# How an antibody interface responds to change on an RRM domain

Target, an RRM domain-containing protein from Protostomia (possibly one domain of a longer protein): MILFLLGQSLGYGFVNYVRQEDALKAVSTLNGLRLQNKTIKVSFARPSSESIKGANLYVSGLPKSMSQPELENLFRPYGQIITSRILSDNITG

Starting design, an antibody Fv with its VH and VL chains: VH: EVQLQQSGGELAKPGASVKMSCKSSGYDSAKYGVHWAKQAAGAGLEWIGYIQPLADITAYNAAFKGKATLAADKSSSTAYMAAAALTSEDSAVYYCAREDPKGLAYWGQGTTLTVSS VL: DVLMTQAPLTLPVSLGDQASISCRSSQALLDDDGDTLLEWYLQKPGQSPALLIYKASNRASGVPDRFSGSGSGTDFTLKISRVEAEDLGVYYCFQTAELPYTFGGGTKLEIK

A model of the two together, with the target as the first chain:
């Protein structure tokens, strides 16, 4: 019961970098990563503008046990991160 | 061709520690997780744990927490398993196996650990 | 933890017989994509385990078509249509749906 109050990961999220070139390195390195019997997919999220001030990545295929700090740790080596989050199910109650 | 080469057999005294290795070749090993399993003489396979070297994420069977420690060195494509406070119950063959989308298709040859009784 | 129970513990057969090995899980083994994360392995004497079946029913590369996997929910079966001498050894089921991952206890296929 208590575990359902914390929300469950939906298995996807976003990571937004300061620099587009860092986001490109993250995509090339992390797309296709195997983790806990899942394949992580990393691509650019739908752009809000052609003049890119950051580079927002869509990340899917995340293990349901992955926390937001773990997601941030995975992406940290490639550049400075503006925001990162994993979407959770907050409605199951 | 993917190959996993495990380190040679070990003879240890009770109370000691050992560290065994599993070297990958043939693919970018850092993108794939490595599983470890134990098989005592005459016994079945027991899953010890898993490490994803690039993510630096581990998971352990509760029975091996405090006994086994998994690590990896991405630059040498080598995964490690250390075992501490050895007893005769730790005598076994230890396998590494690499994760693949189609299951554990690649296994090392096994490392035999003998803890003198 | 997900308990994986195999039956029988030992399966004596004659060459050419059909063989059937059961694996039951304490819960369903579905992932988010609807795949059943159950695998079968054969460990021949003196060898490392070798993958036979993944996702409950798919044969691994190089595995003869006399091996078939089936099942859903919590009940899974490995069948060998005509046992050959090279099929002798211990068969394990293995789940990767929930951590910690768990093996079944094994089924030894042997000549009677």
């Amino acid at each position: 019961m208590i575990l359902f109050l914390l929300g469950q990961s939906l298995g996807y999220g976003f990571v937004n970098y300061v620099r587009q070139e860092d986001a490109l390195k993250a995509v090339s390195t992390l797309n296709g990563l195997r983790l806990q019997n899942k394949t992580i997919k990393v691509s650019f999220a739908r752009p809000s503008s052609e003049s890119i001030k950051g580079a927002n990545l869509y990340v899917s295929g995340l293990p349901k046990s992955m926390s937001q700090p773990e997601l941030e740790n995975l992406f940290r080596p490639y550049g400075q991160i503006i925001t990162s989050r994993i979407l959770s199910d907050n409605i199951t109650g | 061709e993917v190959q996993l080469q495990q380190s040679g057999g070990e003879l240890a005294k009770p109370g000691a520690s050992v560290k065994m290795s599993c070297k990958s070749s043939g693919y970018d090993s850092a993108k794939y997780g490595v599983h470890w399993a134990k098989q005592a003489a005459g016994a079945g396979l027991e899953w010890i744990g898993y490490i994803q070297p690039l993510a630096d994420i581990t998971a352990y069977n509760a029975a091996f927490k405090g006994k086994a420690t998994l690590a990896a060195d991405k630059s040498s494509s080598t995964a490690y398993m250390a075992a501490a406070a050895l007893t005769s119950e730790d005598s076994a063959v230890y396998y590494c196996a690499r994760e693949d989308p189609k299951g554990l298709a690649y296994w090392g040859q096994g490392t035999t650990l003998t803890v003198s009784s | 933890d997900v308990l994986m129970t195999q039956a029988p513990l030992t399966l004596p057969v004659s060459l050419g017989d059909q063989a059937s090995i059961s694996c039951r899980s304490s819960q369903a083994l579905l992932d988010d994509d609807g795949d059943t994360l159950l695998e079968w392995y054969l460990q021949k004497p003196g060898q490392s385990p070798a993958l036979l079946i993944y996702k409950a029913s798919n044969r691994a590369s190089g595995v003869p078509d006399r091996f078939s996997g089936s099942g859903s929910g919590t009940d899974f079966t490995l069948k060998i249509s005509r046992v050959e001498a090279e099929d002798l050894g211990v068969y394990y089921c293995f789940q990767t749906a929930e951590l910690p991952y768990t093996f079944g206890g094994g089924t030894k296929l042997e000549i009677k």

RRM domains are best known for binding RNA. The surface in question here runs mainly from Ser28 to Thr39 of the target, with Lys64, Met66, Leu74 and Tyr78 nearby. It offers three kinds of chemistry: greasy side chains at Leu30, Leu33 and Leu35; positive charge at Arg34, Lys38 and Lys64; and polar groups, including exposed backbone, around Asn31, Gln36 and Asn37.

How does the starting design meet it? In VH, Lys31 reaches the backbone of Thr29 and Asn31 and lies against Leu33, while its own backbone pairs with that of Arg34. Leu54 covers Leu30 and Leu33, Ile57 covers Leu35, and Gln52 and Tyr50 combine side-chain contact with hydrogen bonds to the target's backbone. Glu99 pairs its negative charge with Arg34. In VL, Asp32 does the same with Lys38, and Leu37, Thr96 and Tyr101 gather around Gln36 and Asn37.

Every structure and every outcome below is computed; nothing here has been measured in a laboratory. Residues are numbered sequentially along each chain, not by an antibody scheme. Each trial changes the current lead, which is at first the starting design.

## 1. Trial of p.Ala97Arg in VL

Ala97 sits in CDR-L3 and has no steady contact with the target. Is binding to the target enhanced by the p.Ala97Arg variant?

Prediction: No, essentially unaltered.

Arg97 finds no steady partner either. A long, positively charged side chain replaces a tiny one, yet the interface gains nothing from it, probably because the position lies outside the working contact area. The current lead stays as it is.

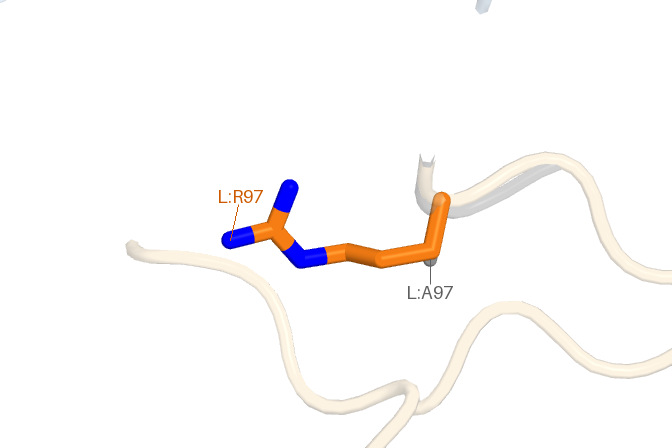
VL p.Ala97Arg, with the old side chain in gray and the new one in orange; target residues would be blue, but none is close enough to be drawn. The close-ups each come from a single predicted structure, whose polar contacts are dashed; some don't hold up in repeat predictions, and the text doesn't count them.

## 2. Trial of p.Tyr101Met in VL

Tyr101, also in CDR-L3, uses its side chain to hydrogen-bond to the backbone of the target's Gln36. Could you be kind and say whether, after p.Tyr101Met, the binder attaches to the target better than before?

Prediction: No, it attaches less well.

Met101 has no steady contact with the target, and VH Lys31 also loses its hydrogen bond to the Asn31 backbone. The likely reason is that methionine lacks the hydroxyl group tyrosine can use for hydrogen bonding. The current lead is unchanged.

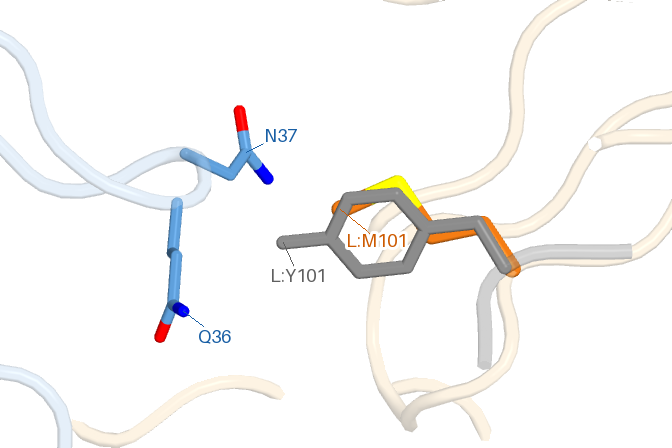
VL p.Tyr101Met, drawn with Gln36 and Asn37 of the target.

## 3. Trial of p.Lys31Ser in VH

Lys31 in CDR-H1 is a busy residue. Its side chain bonds to the backbone of the target's Thr29 and Asn31 and rests on Leu33, and its backbone pairs with that of Arg34. Does p.Lys31Ser do anything to binding at all?

Prediction: Yes, it weakens it.

Only the backbone pairing with Arg34 survives. Serine is polar too, but it is probably too short to replace what lysine's long side chain reaches. The starting design remains the current lead.

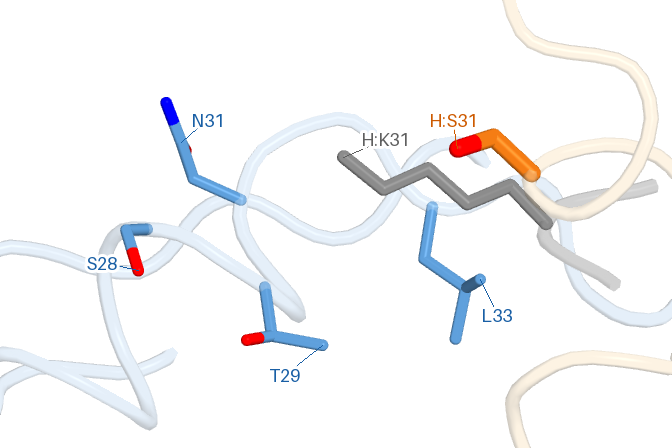
VH p.Lys31Ser, drawn with Ser28, Thr29, Asn31 and Leu33 of the target.

## 4. Trial of p.Ala30Gly in VH

Next door in CDR-H1, Ala30 only grazes the target's Leu33. Is binding to the target enhanced by the p.Ala30Gly variant?

Prediction: No, essentially unaltered.

Gly30 grazes Leu33 just as lightly. VH Leu54 loses its contact with Leu30, but the prediction does not shift with it. Alanine's single methyl group seems to contribute little here. The substitution is not carried forward.

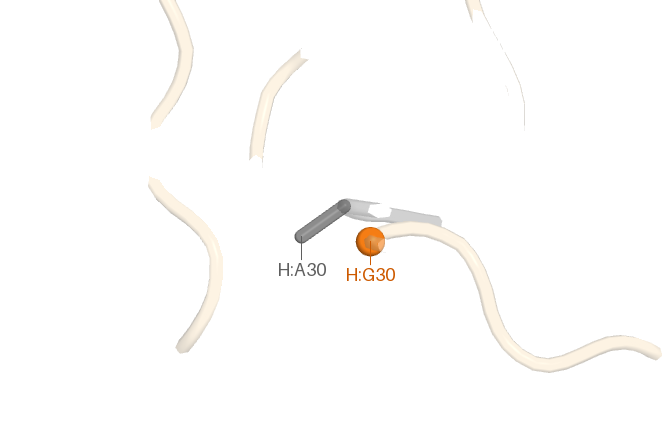
VH p.Ala30Gly, with no target residue close enough to be drawn.

## 5. Trial of p.Leu54Phe in VH

Leu54 in CDR-H2 nestles against two target leucines, Leu30 and Leu33. Phenylalanine is also hydrophobic, but larger and aromatic. Could you say whether, after p.Leu54Phe, the binder attaches to the target better than before?

Prediction: No, it attaches less well.

Phe54 keeps Leu33 but exchanges Leu30 for Thr29. A plausible reading is that the bulkier ring gives up a greasy partner for a more polar one. The current lead keeps Leu54.

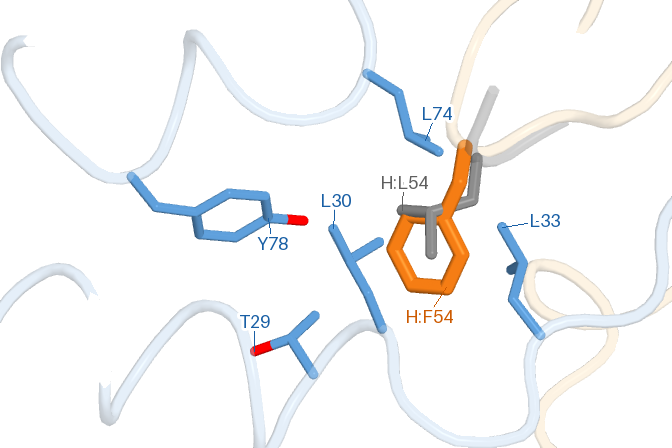
VH p.Leu54Phe, drawn with Thr29, Leu30, Leu33, Leu74 and Tyr78 of the target.

## 6. Trial of p.Pro101Tyr in VH

Pro101 lies in CDR-H3, against the target's Arg34. Does p.Pro101Tyr do anything to binding at all?

Prediction: Yes, it strengthens it.

The contacts do not make the reason obvious. Tyr101 meets Arg34 only lightly, VH Glu99 loses its packing against Arg34, and VL Thr96 loses its hydrogen bond to Asn37. In return, VL Tyr101 gains a hydrogen bond to the Asn37 backbone. The tally is mixed, so the cause stays open. The design with VH Tyr101 becomes the current lead.

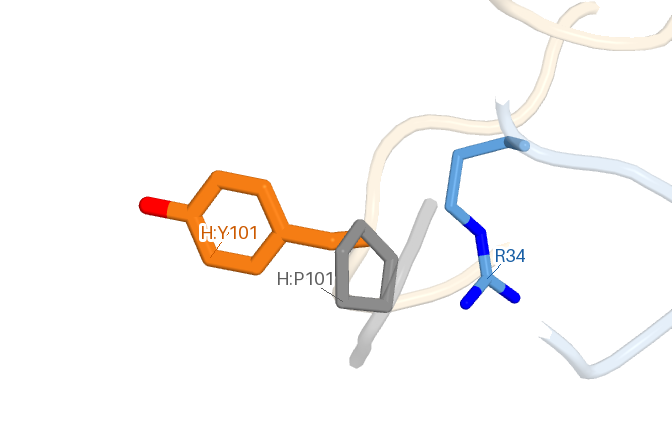
VH p.Pro101Tyr, drawn with Arg34 of the target.

## 7. Trial of p.Lys31Thr in VH

In the new lead, VH Lys31 still bonds to the Asn31 backbone, lies on Leu33 and pairs backbone to backbone with Arg34. Is binding to the target enhanced by the p.Lys31Thr variant?

Prediction: No, greatly diminished.

The model does not place Thr31 confidently enough for its contacts to be read, so the structural explanation is uncertain. Still, threonine, like the serine tried earlier, is short and uncharged, and loss of lysine's length and charge would fit both results. Lys31 stays in the current lead.

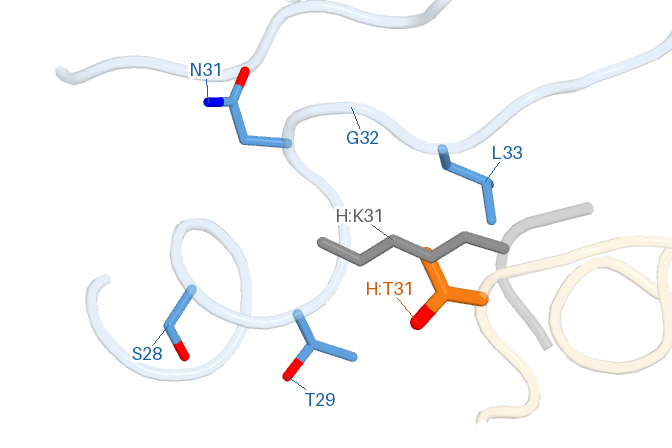
VH p.Lys31Thr, drawn with Ser28, Thr29, Asn31, Gly32 and Leu33 of the target.

## 8. Trial of p.Ala30Thr in VH

Back to VH Ala30, which still does no more than graze Leu33. This time the side chain grows instead of shrinking. Could you say whether, after p.Ala30Thr, the binder attaches to the target better than before?

Prediction: No, it attaches less well.

Thr30 itself meets Leu33 as lightly as alanine does. The differences lie nearby: VH Lys31 loses both its bond to the Asn31 backbone and its contact with Leu33, and Leu54 lets go of Leu30. Perhaps the larger side chain disturbs its neighbor Lys31. The current lead is unchanged.

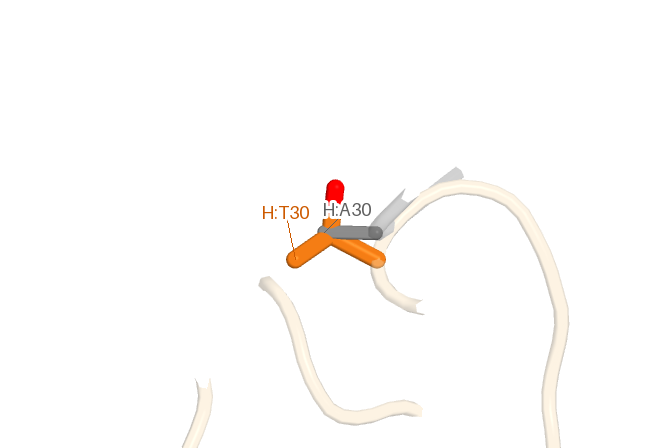
VH p.Ala30Thr, with no target residue close enough to be drawn.

## 9. Trial of p.Tyr32Phe in VH

Tyr32 in CDR-H1 lies against the target's Arg34, with no hydrogen bond to the target. The substitution removes one hydroxyl group and keeps the ring. Does p.Tyr32Phe do anything to binding at all?

Prediction: Yes, it strengthens it.

Phe32 keeps the contact with Arg34. Around it, VH Glu99 packs against Arg34 again, and VH Tyr101 now touches Gly32 and bonds to its backbone, while Leu54 loses Leu30. The ring appears to be the useful part of this side chain, and the hydroxyl dispensable. The current lead now carries both VH Tyr101 and VH Phe32.

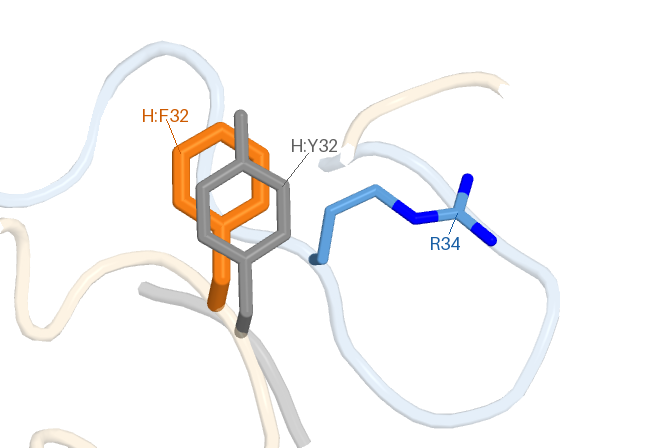
VH p.Tyr32Phe, drawn with Arg34 of the target.

## 10. Trial of p.Leu37Ile in VL

Leu37 in CDR-L1 rests on the target's Asn37. Isoleucine has the same number of atoms and is just as hydrophobic, but is branched differently. Is binding to the target enhanced by the p.Leu37Ile variant?

Prediction: No, diminished.

Ile37 makes only slight contact with Asn37, and VL Tyr101 loses its bond to the Asn37 backbone. VL Asp32 gains contact with Lys64, which evidently does not compensate. Since size and polarity barely change, side-chain shape is the likeliest culprit. The current lead keeps Leu37.

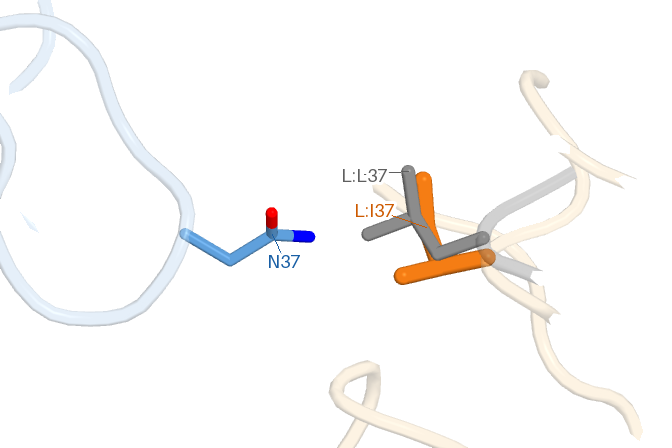
VL p.Leu37Ile, drawn with Asn37 of the target.

## 11. Trial of p.Tyr101Leu in VL

VL Tyr101 now bonds through its side chain to the backbone of Asn37, rather than Gln36 as in the starting design. Could you say whether, after p.Tyr101Leu, the binder attaches to the target better than before?

Prediction: No, it attaches less well.

Leu101 only brushes Asn37, and VL Leu37 loses its own contact there. Leucine, like the methionine tried before it, is hydrophobic and cannot make the side-chain hydrogen bond, which probably explains both results. VL Tyr101 stays.

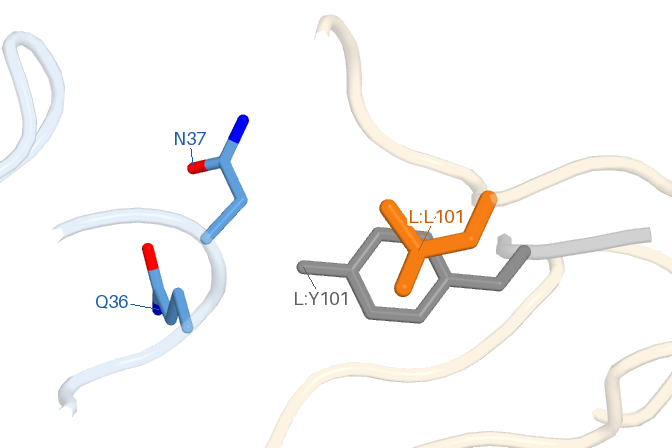
VL p.Tyr101Leu, drawn with Gln36 and Asn37 of the target.

## 12. Trial of p.Gln52Tyr in VH

Gln52 in CDR-H2 covers the target's Leu33 and Leu35 and bonds to the Arg34 backbone. Does p.Gln52Tyr do anything to binding at all?

Prediction: Yes, it weakens it greatly.

Tyr52 is hardly idle: it touches Arg34, Leu35 and Gln36 and bonds to the Gln36 backbone. VL Asp33 even gains a charge pair with Lys38, and VL Asp32 a contact with Lys64. But Leu33 and the Arg34 backbone bond are lost, VH Tyr50 switches from the backbone of Gln36 to its side chain, Glu99 loses its packing on Arg34, and VH Tyr101 leaves Gly32. The larger aromatic side chain probably disrupts an arrangement that suits glutamine. New contacts alone do not guarantee a better prediction. The current lead stands.

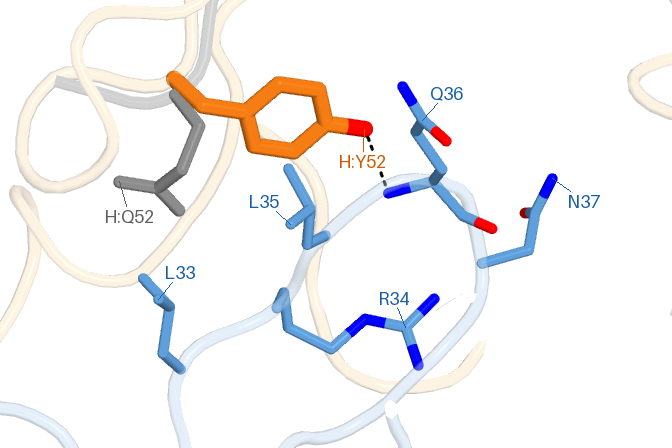
VH p.Gln52Tyr, drawn with Leu33, Arg34, Leu35, Gln36 and Asn37 of the target.

## 13. Trial of p.Tyr101Thr in VH

VH Tyr101 now bonds to the Gly32 backbone and lies against Gly32, Arg34 and Thr39. Is binding to the target enhanced by the p.Tyr101Thr variant?

Prediction: No, diminished.

Thr101 retains only a slight touch on Arg34. VH Glu99 loses its packing on Arg34, and VL Tyr101 its bond to Asn37, while Leu54 regains Leu30. Threonine keeps a hydroxyl but not the broad aromatic ring, so it probably covers too little surface. VH Tyr101 remains in the lead.

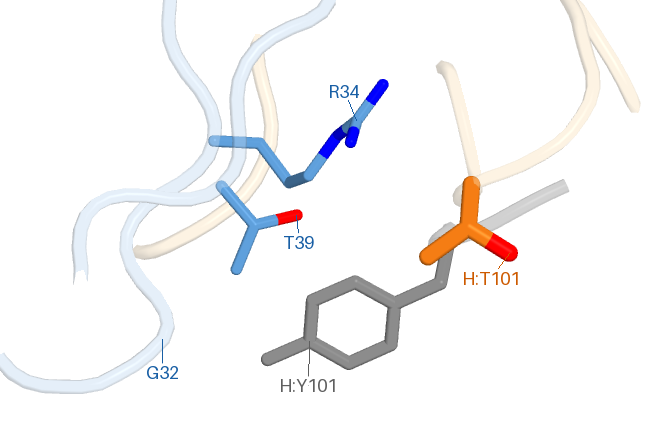
VH p.Tyr101Thr, drawn with Gly32, Arg34 and Thr39 of the target.

## 14. Trial of p.Leu54Ala in VH

In the current lead, VH Leu54 lies against Leu33. Phenylalanine has been tried here; what about something smaller? Could you say whether, after p.Leu54Ala, the binder attaches to the target better than before?

Prediction: No, it attaches far less well.

Ala54 makes only faint contact with Thr29, Leu33 and Tyr78. VH Lys31 picks up new contacts with Ser28, Asn31 and Gly32, but VH Tyr101 leaves Gly32 and VL Tyr101 loses its bond to Asn37. Alanine probably offers too little hydrophobic surface. Leu54 stays.

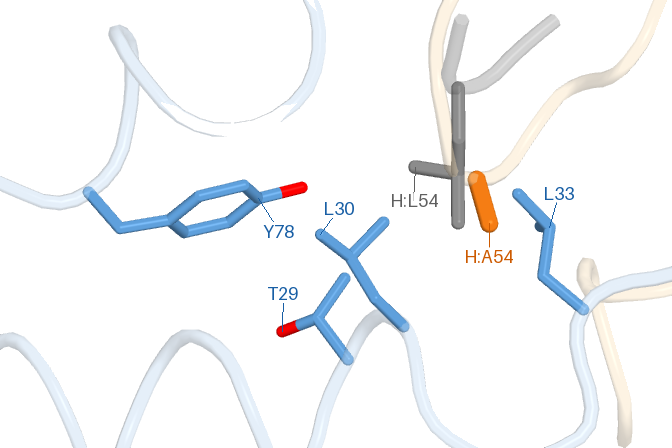
VH p.Leu54Ala, drawn with Thr29, Leu30, Leu33 and Tyr78 of the target.

## 15. Trial of p.Glu99Lys in VH

Glu99 in CDR-H3 is negatively charged and lies against the positively charged Arg34. The substitution reverses its charge. Does p.Glu99Lys do anything to binding at all?

Prediction: Yes, it weakens it greatly.

Lys99 bonds to Asn37 instead, and VL Thr96 bonds there too. Meanwhile VH Tyr50 loses its bond to the Gln36 backbone, and VH Tyr101 loses Gly32. Two positive charges near each other should repel, which is the likely reason. The current lead keeps Glu99.

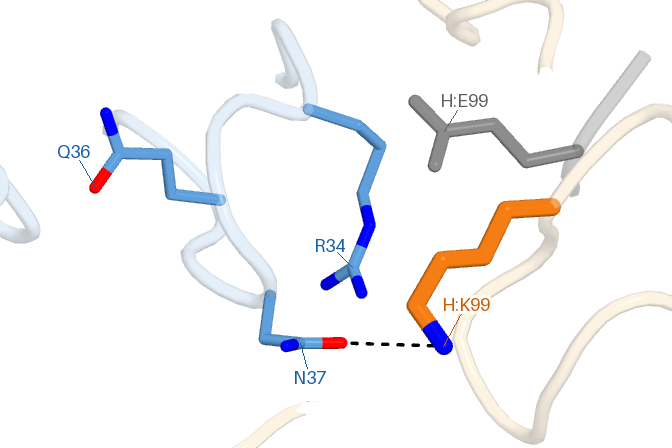
VH p.Glu99Lys, drawn with Arg34, Gln36 and Asn37 of the target.

## 16. Trial of p.Tyr101Leu in VH

Here is VH Tyr101 again, with its bond to the Gly32 backbone and its contacts with Gly32, Arg34 and Thr39. Is binding to the target enhanced by the p.Tyr101Leu variant?

Prediction: No, diminished.

Leu101 holds on to Arg34 alone. VL Thr96 gains a bond to Asn37, but VH Tyr50, VH Glu99 and VL Tyr101 each lose a contact. Leucine is hydrophobic but has neither an aromatic ring nor a hydroxyl, a likely handicap here. VH Tyr101 stays.

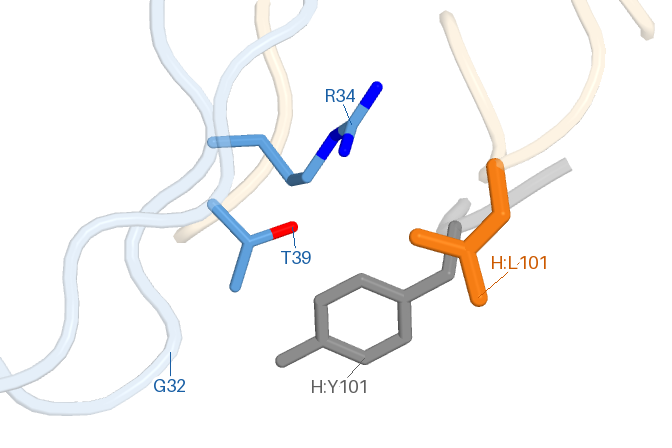
VH p.Tyr101Leu, drawn with Gly32, Arg34 and Thr39 of the target.

## 17. Trial of p.Asp100Trp in VH

Asp100 in CDR-H3, between Glu99 and Tyr101, just grazes Arg34. Could you say whether, after p.Asp100Trp, the binder attaches to the target better than before?

Prediction: No, it attaches less well.

Trp100 settles on no steady target contact. VL Asp32 reaches Lys64 and VL Asp33 pairs with Lys38, yet VH Tyr101 loses Gly32 and Thr39. The very large side chain may be disturbing its neighbor. The current lead is unchanged.

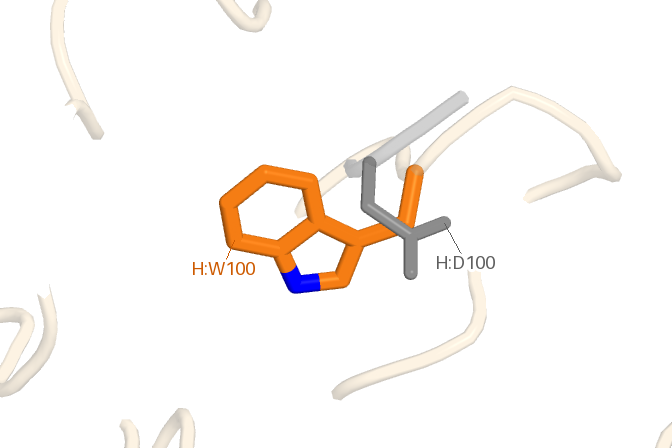
VH p.Asp100Trp, with no target residue close enough to be drawn.

## What this target wants from a binder

The best design overall is the lead from trial 9, which differs from the starting design by p.Pro101Tyr and p.Tyr32Phe, both in VH. It is predicted to bind better than the start, and its modelled interface is held with moderate confidence.

Final design, VH and VL: VH: EVQLQQSGGELAKPGASVKMSCKSSGYDSAKFGVHWAKQAAGAGLEWIGYIQPLADITAYNAAFKGKATLAADKSSSTAYMAAAALTSEDSAVYYCAREDYKGLAYWGQGTTLTVSS VL: DVLMTQAPLTLPVSLGDQASISCRSSQALLDDDGDTLLEWYLQKPGQSPALLIYKASNRASGVPDRFSGSGSGTDFTLKISRVEAEDLGVYYCFQTAELPYTFGGGTKLEIK

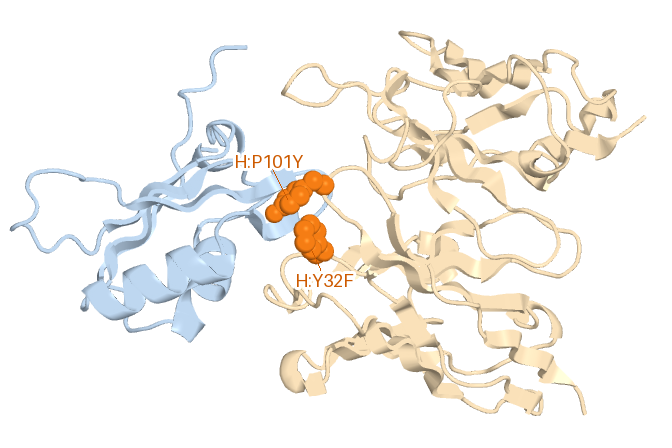
The whole final complex, with the target in pale blue, the binder in pale orange, and the side chains that differ from the start as orange spheres.

What do the predictions favor? In VH, a long, positively charged side chain at 31, since both short polar replacements do worse. At 32 they favor an aromatic ring against Arg34, with phenylalanine ahead of tyrosine. At 54 they favor leucine, with phenylalanine worse and alanine much worse, so a mid-sized hydrophobic group seems to suit the target's Leu33. At 52, glutamine is strongly preferred to tyrosine, the only alternative tried.

In CDR-H3, the predictions favor negative charge at 99, facing Arg34, and tyrosine at 101, which outperforms proline, threonine and leucine. The advantage over proline is not clearly explained by the contacts.

In VL, they favor tyrosine at 101, whose side chain can bond to the target's backbone near Gln36 and Asn37, and leucine rather than isoleucine at 37. VH Tyr50 and Ile57, and VL Asp32, Thr96 and Leu99, also touch the target in the final model, but no trial changes them, so their importance is untested.

And what should be avoided? Positive charge at VH 99, loss of bulk at VH 54, and large side chains slipped in beside residues that already work, as tryptophan at VH 100 suggests. Even threonine at VH 30 is predicted to hurt, although glycine there is neutral. Arginine at VL 97 is neutral too, a reminder that a charged side chain helps only where it has something to meet.